A nanobody against the RQC P-site tRNA stabilizing factor

The starting design is a nanobody (VHH) modelled across a short helix and the neighbouring loops of the RQC P-site tRNA stabilizing factor from Acidobacteriota. All structures and binding outcomes here come from computation, not measurement.

Target sequence: MRLDLFLKATRLIARRTLAQKFCDAGMVSVNNSAAKSSREIKAGDKIEIKKGNRLTKVSVTQVPDKKQVSRQDAVNLYKIISEEVLHEDAPFEINLAAGEHNSEKADF

Starting nanobody: QVQLVESGGGLVQPRGSLRLSCAASGFTSRFGLMSWYRQAPGKEREMVSTINLGIGITNYSDSVKGRFTISRDNAKNTVYLHMNSLKPEDTAVYYCNAAGEDSDPWGQGTQVTVSS

Structure prediction before any mutation:
Amino acid sequence: MRLDLFLKATRLIARRTLAQKFCDAGMVSVNNSAAKSSREIKAGDKIEIKKGNRLTKVSVTQVPDKKQVSRQDAVNLYKIISEEVLHEDAPFEINLAAGEHNSEKADF
Amino acid sequence: QVQLVESGGGLVQPRGSLRLSCAASGFTSRFGLMSWYRQAPGKEREMVSTINLGIGITNYSDSVKGRFTISRDNAKNTVYLHMNSLKPEDTAVYYCNAAGEDSDPWGQGTQVTVSS
């Protein structure tokens, strides 16, 4: 099953097109490597998701045979390894004057 | 419900600079993404840059890394793409996208043309 379908089927990401955009943005990793939305998912894979202010790490327990899975059954497809709330105390600033390195700082 | 208005495109010489703006109206989810995509004639639309709306983590395609910078102004609900060291291969229609829980609207696009 494709990563984007798995993320939707598990409801880890609400919609398949949103899952695709998260993968494009480098916000999803499989086994410690940024993953394309087309990545084939297997049982035992570890998925990391940066969404909102959370970093969620899960382990795939099984890959469903169906694209549509009930909400109750979806929670059985993975095990939460960890959830980390990313703290916003450090200021984020975007370097507006330079293109010489990527800036990840932004003010809120 | 979310509307996106892009601006700042135009004709520019090689090695020049432009700043694109994407003003969002309506509610944007802090769990979503705002992104710039581009589409050159005869090519598929490709991701250029993305900012995570929750914590401001950014990413860039390899083709623009080190030359383009994405930023946001939360007070104006606006995302910017600062484009430096522009090349003819950067010529495209640039689209803003706001991907959220319920929808992922697109702007109408702004043309960027890099020529000698």

Numbering runs sequentially along each chain rather than by an antibody scheme. The nanobody's Leu33, in CDR1, rests on the target's helix at Lys21 and Phe22, and framework Tyr37 hydrogen-bonds to the target's Asp24. CDR2 covers the target's Ala25, Met27, Asn53, Leu86 and Glu88, while CDR3 makes polar contacts with its Arg15, Thr17, Lys21 and Lys51. Each round alters the current lead, initially this design.

Q: What does E101K do in CDR3?

A: Predicted affinity falls, and the substitution is dropped. The binder's Glu101 forms a salt bridge with the target's Lys51 and a backbone hydrogen bond to its Arg15. The variant has no reliable pose, but a lysine facing two positive residues plausibly trades attraction for repulsion in this arrangement.

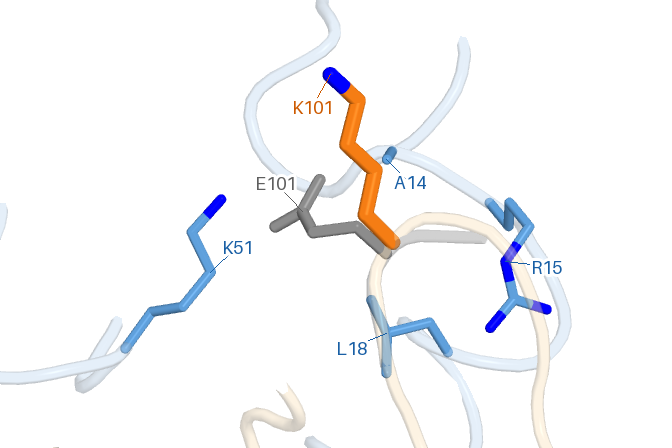
E101K near the target's Arg15 and Lys51, with the old side chain gray, the new one orange and target residues blue. Here and below, any dashes link polar atoms that lie close in one sampled model; the text follows the consensus of the predictions, so the two can differ.

Q: How do T58S in CDR2 and A99V in CDR3 fare together?

A: The pair lowers predicted affinity and is set aside. The binder's Thr58 has no lasting contact, whereas its Ala99 sits against the target's Lys21. Branched valine may crowd that spot, though there is no dependable pose to show it.

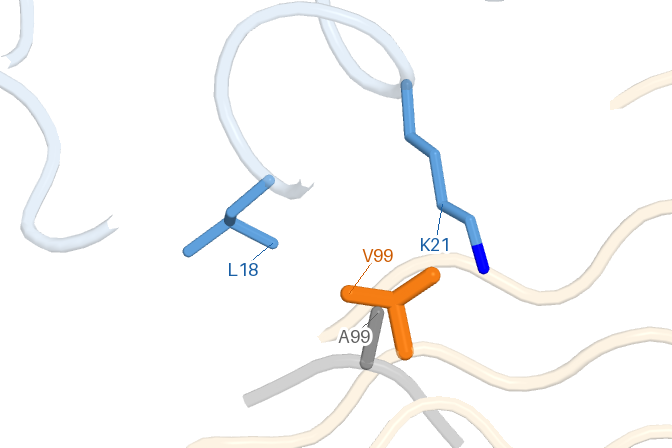
A99V beside the target's Leu18 and Lys21.

Q: What about L33Y in CDR1 with A99L?

A: Predicted affinity falls steeply, so the lead stays. Both original side chains touch the target's Lys21, and Leu33 also meets its Phe22. The variant cannot be placed with confidence; two larger residues may simply not fit against the helix.

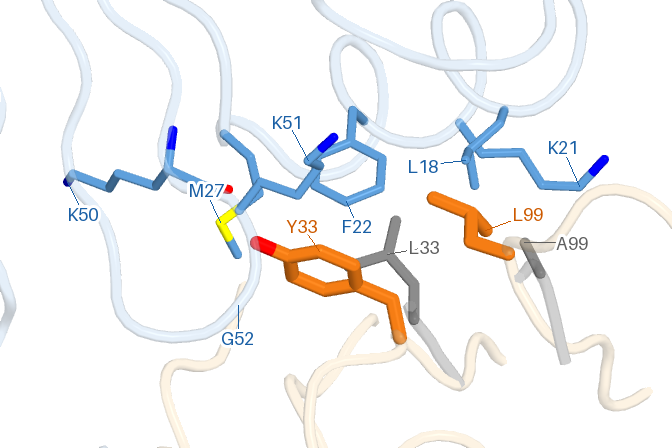
L33Y and A99L with the target's Leu18, Lys21 and Phe22.

Q: Does D102E in CDR3 make a difference?

A: Predicted affinity holds about steady, and the substitution is not kept. Either acid only grazes the target's Arg15, so the extra methylene seems to find little to do. The binder moves, bringing its Phe31 against the target's Lys51.

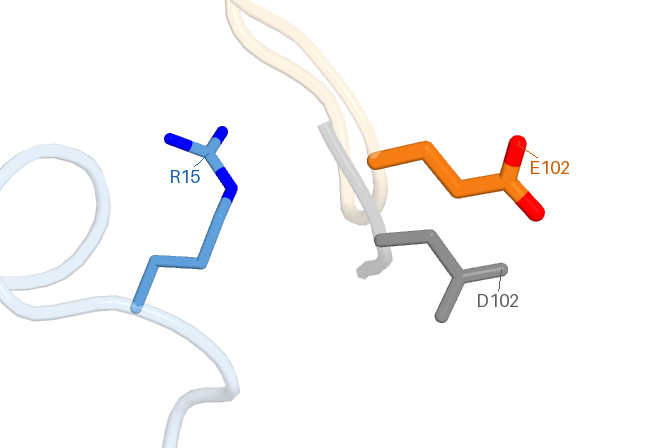
D102E next to the target's Arg15.

Q: What follows from I55Q and G56S in CDR2?

A: A fall in predicted affinity, and neither is retained. The binder's Ile55 lies against the target's Asn53, Leu86 and Glu88, while Gly56 makes no regular contact. Polar glutamine may cover the leucine less well, or serine may restrict the loop, but no convincing pose emerges to decide.

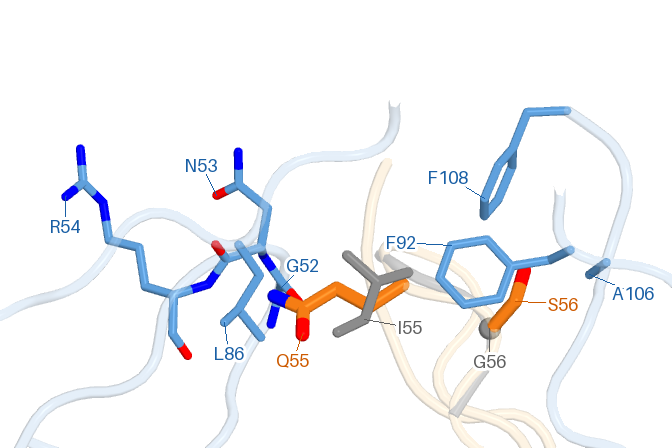
I55Q and G56S near the target's Gly52, Asn53 and Leu86.

Q: And N59Q, also in CDR2?

A: Predicted affinity hardly changes, so Asn59 remains. It both touches the target's Ala25 and hydrogen-bonds to that residue's backbone. In a shifted pose the longer glutamine keeps the touch but loses the bond, suggesting that the bond is dispensable.

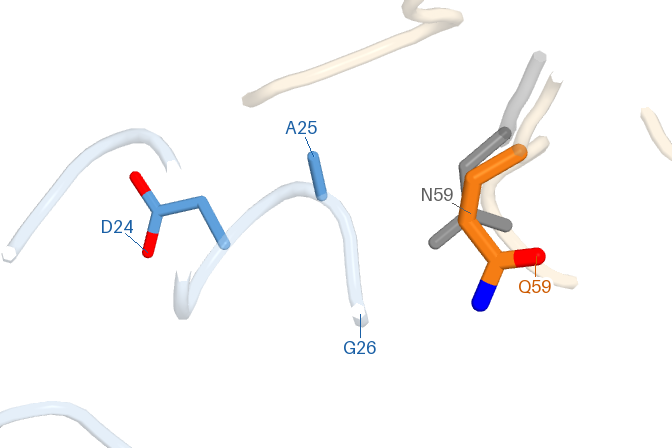
N59Q by the target's Asp24, Ala25 and Gly26.

Q: How does CDR1 take F31H with L33R?

A: Predicted affinity falls sharply, and the pair is discarded. The binder's Phe31 rests on the target's Gly52, and Leu33 on its Lys21 and Phe22. With no trustworthy pose, we can only infer that arginine suits neither the aromatic ring nor the nearby positive charge. Histidine may contribute too.

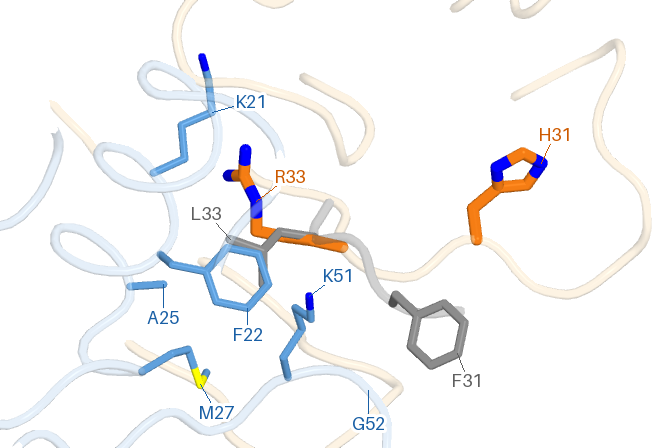
F31H and L33R with the target's Lys21, Phe22 and Gly52.

Q: What if L33Y comes with D102I?

A: Again predicted affinity falls a long way, with no settled pose, and the lead is unchanged. The binder's Asp102 scarcely reaches the target's Arg15, whereas Leu33 is seated on the helix. Tyrosine is common to two large losses and is the likelier cause, though neither round tests it alone.

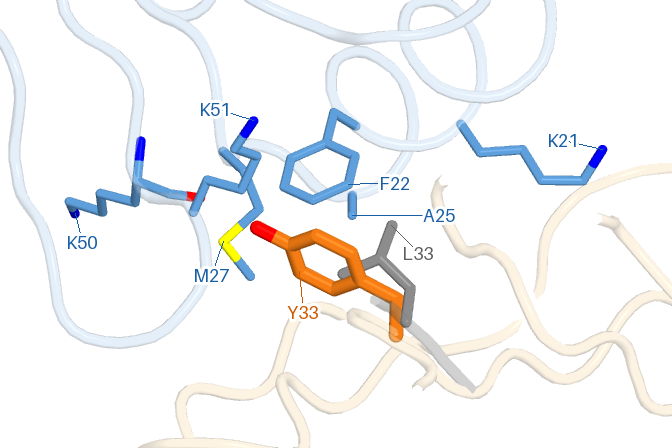
L33Y among the target's Lys21, Phe22, Ala25 and Met27.

Q: Where do I55Y and T58S leave us?

A: At roughly the same predicted affinity, and neither is adopted. As the binder shifts, Tyr55 keeps isoleucine's contacts with the target's Asn53 and Leu86, exchanges Glu88 for Lys50, and adds a backbone-to-backbone hydrogen bond with Gly52. A large ring apparently fits here. The binder's Ser58, like threonine, stays uninvolved, which points toward A99V as the earlier problem.

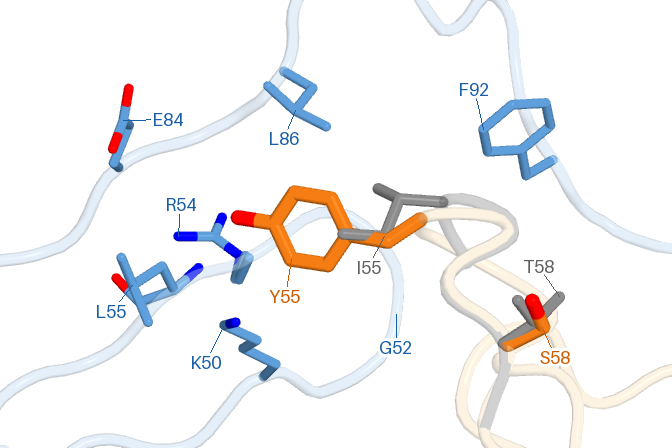
I55Y and T58S with the target's Lys50, Gly52 and Leu86.

Q: What comes of N52Y in CDR2 together with E101K?

A: Predicted affinity is about level, so the lead stands. The binder's Asn52 touches only the target's Met27; tyrosine also reaches Phe22, Lys51, Gly52 and Phe108, and hydrogen-bonds to the Gly52 backbone. The binder's Lys101 lacks the salt bridge but keeps the backbone bond to Arg15 and meets the target's Asp107 and Phe108.

In this altered pose, the binder's Arg30 pairs with the target's Glu88 and its Met47 touches the target's Asp24. Since E101K alone is harmful, tyrosine and the rearrangement appear to compensate.

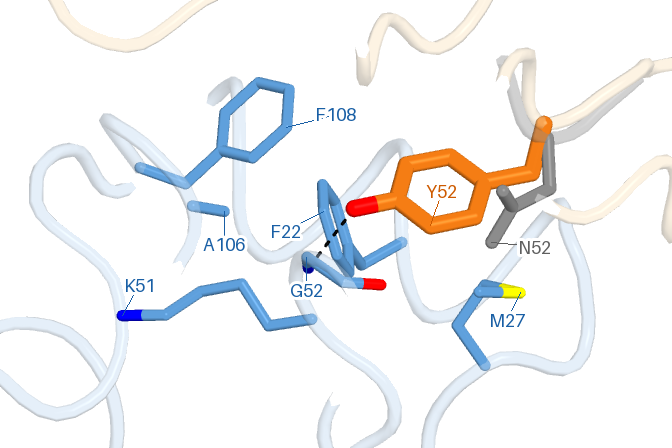
N52Y among the target's Phe22, Met27, Lys51, Gly52 and Phe108.

Q: What happens with G32L in CDR1 and N52L?

A: Predicted affinity rises, and this variant becomes the current lead. The binder's Gly32 has no steady partner, but after a shift in pose Leu32 lies on the target's Phe22. Leu52 keeps the target's Met27 and adds Phe22 and Lys50. Burying more of this greasy patch is a plausible explanation, though the credit belongs to the pair.

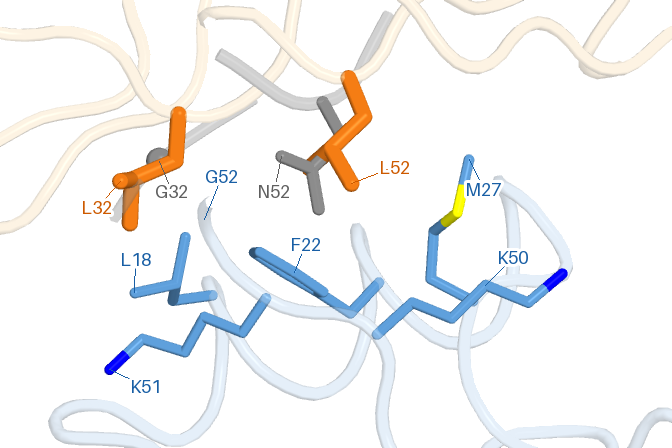
G32L and N52L around the target's Phe22, Met27 and Lys50.

Q: How does this lead respond to L52N with E101D?

A: Predicted affinity barely moves, and both are passed over. Asn52 retreats to the target's Met27 alone, while the shorter Asp101 preserves the Lys51 salt bridge and Arg15 backbone bond. With the binder repositioned, its Leu32 gains the target's Lys51 and its Ala99 leaves Lys21. Leu32 may therefore supply much of the preceding gain, although E101D clouds the comparison.

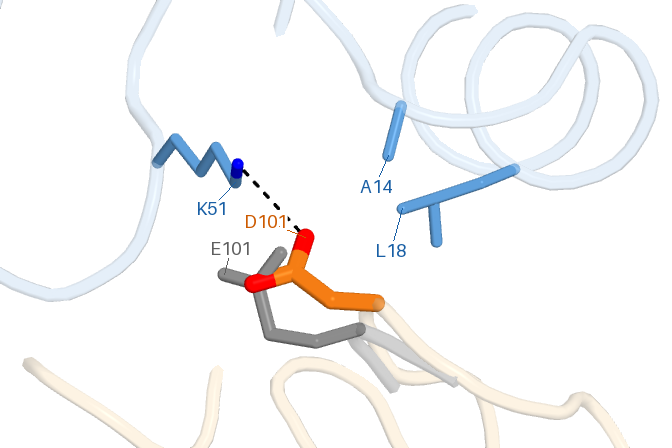
E101D near the target's Ala14, Leu18 and Lys51.

Q: What is the effect of L52V with G100K in CDR3?

A: Predicted affinity falls, so the lead is retained. The pose changes, and Val52 holds the target's Met27 but loses Phe22 and Lys50. Lys100 keeps glycine's backbone bond to the target's Arg15. Asparagine gives up the same packing at little apparent cost, so valine's branching or lysine's charge near Arg15 may matter more.

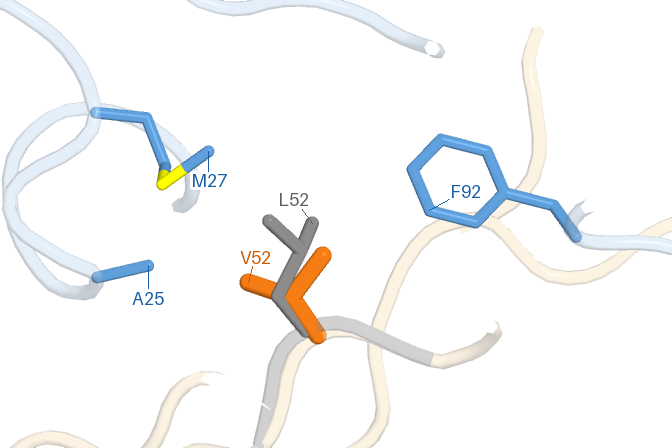
L52V beside the target's Ala25 and Met27.

Q: And L33E combined with I55V?

A: Predicted affinity falls heavily, and neither goes forward. In the lead, Leu33 covers the target's Lys21, Phe22 and Ala25, and Ile55 its Asn53, Leu86 and Glu88. No credible pose is found. Burying glutamate's charge probably costs more than trimming isoleucine, even with a lysine close by.

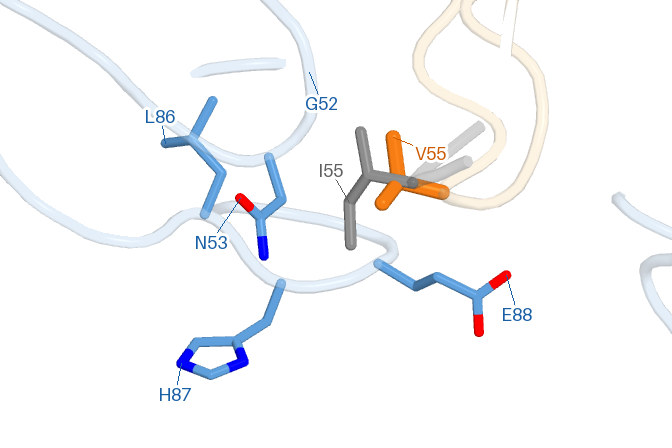
I55V near the target's Asn53, Leu86, His87 and Glu88.

Q: What do G54A in CDR2 and D102E do together?

A: They raise predicted affinity, giving a new lead. Where the binder's Gly54 has no consistent contact, alanine touches the target's Gly52. Glu102 still only brushes the target's Arg15, and a shift brings the binder's Leu32 onto the target's Lys51. D102E alone is neutral in the starting design, so alanine seems the likelier contributor, perhaps by filling a gap or steadying the loop.

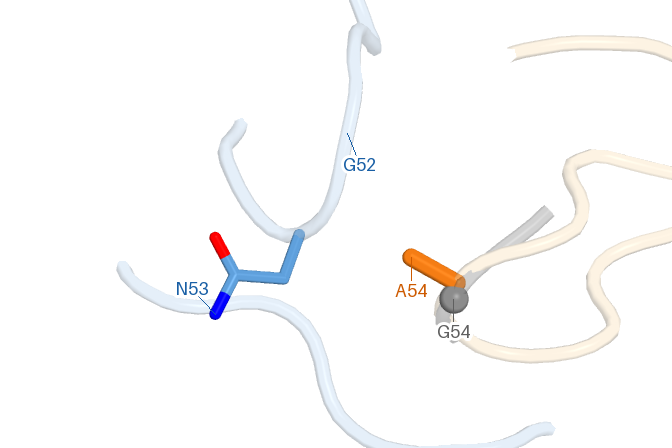
G54A beside the target's Gly52 and Asn53.

Q: How do L52I and N59F fare?

A: There is a large fall in predicted affinity, and both are left behind. Leu52 contacts the target's Phe22, Met27 and Lys50, while Asn59 bonds to its Ala25. The variant's placement is uncertain. Since glutamine loses that bond harmlessly, phenylalanine's bulk is a better suspect, as is isoleucine, which branches near the backbone as valine does.

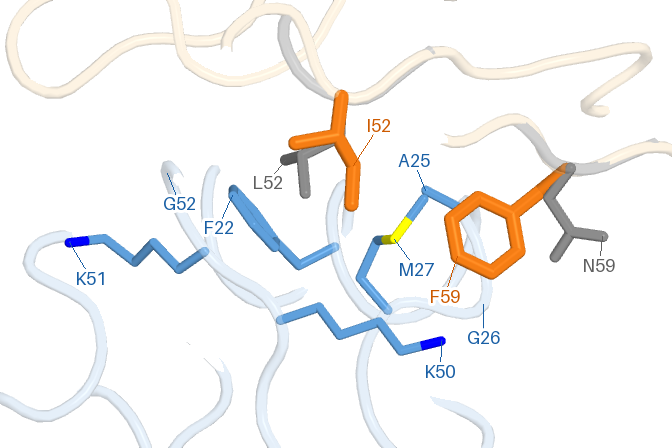
L52I and N59F with the target's Phe22, Ala25, Met27 and Lys50.

Q: Does G100T change anything?

A: Predicted affinity stays much the same, and glycine is kept. The bond to the target's Arg15 survives, as it needs only the backbone. Other contacts trade off as the pose adjusts: the binder's Leu32, Ala54 and Ile55 gain the target's Leu18, Asn53 and His87 respectively, while Leu32 loses Lys51 and framework Trp106 loses Lys21.

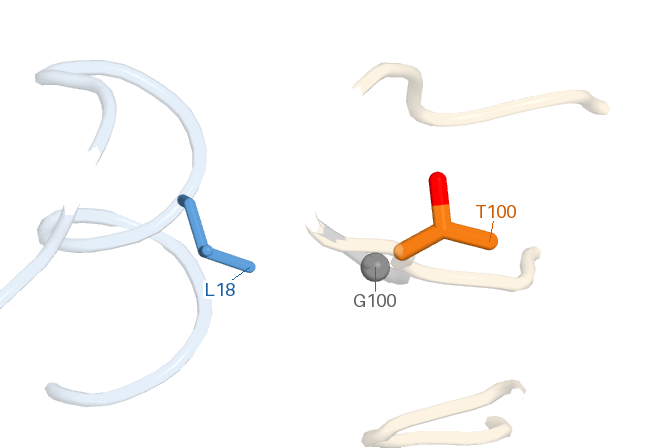
G100T near the target's Leu18.

Q: What does T50S do in CDR2?

A: Predicted affinity rises, and Ser50 joins the lead. Both threonine and serine touch the target's Ala25. With one methyl group gone, the binder resettles: its Leu33 reaches the target's Met27, and its Tyr37 lies against Lys21 and Asp24. The smaller side chain probably lets its neighbours sit closer to the helix.

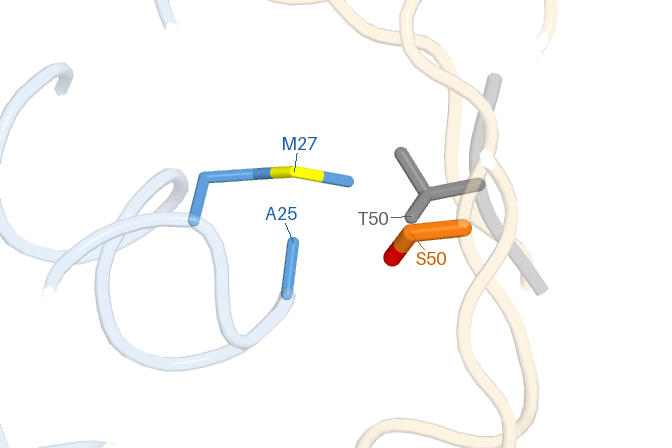
T50S by the target's Ala25 and Met27.

That lead is the best design overall. It carries G32L, T50S, N52L, G54A and D102E, with a confidently modelled interface and a predicted affinity far above the starting design's.

Final nanobody: QVQLVESGGGLVQPRGSLRLSCAASGFTSRFLLMSWYRQAPGKEREMVSSILLAIGITNYSDSVKGRFTISRDNAKNTVYLHMNSLKPEDTAVYYCNAAGEESDPWGQGTQVTVSS

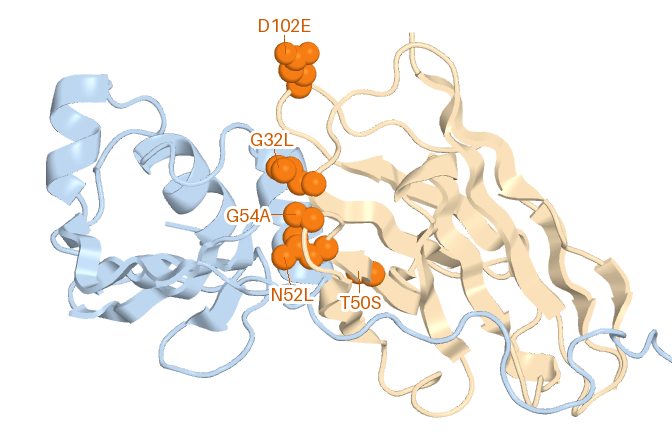
The final complex, with the target pale blue, the binder pale orange and side chains that differ from the start as orange spheres.

What does this target want? The predictions favor aliphatic cover over its Phe22 and Met27, provided by leucines at binder positions 32, 33 and 52 and by Ile57. They favor small residues where the fit looks close: the binder's Ser50 at the target's Ala25, Ala54 at Gly52, and Ala99 at Lys21. At position 55, isoleucine or tyrosine can cover the target's Leu86.

Around that core, the modelled interface is polar. The binder's Glu101 pairs with the target's Lys51, and Asp104 pairs with Arg15 and Lys21 while hydrogen-bonding to Thr17. The backbone at binder positions 100, 101 and 103 also holds Arg15. From the framework, Tyr37 bonds to the target's Asp24 and Arg72 pairs with its Glu88.

The predictions argue against a lone charge reversal at binder position 101. With less certainty, because these substitutions come in pairs, they also disfavor charged or aromatic residues at 33, larger ones at 99, valine or isoleucine at 52, glutamine at 55, phenylalanine at 59 and lysine at 100.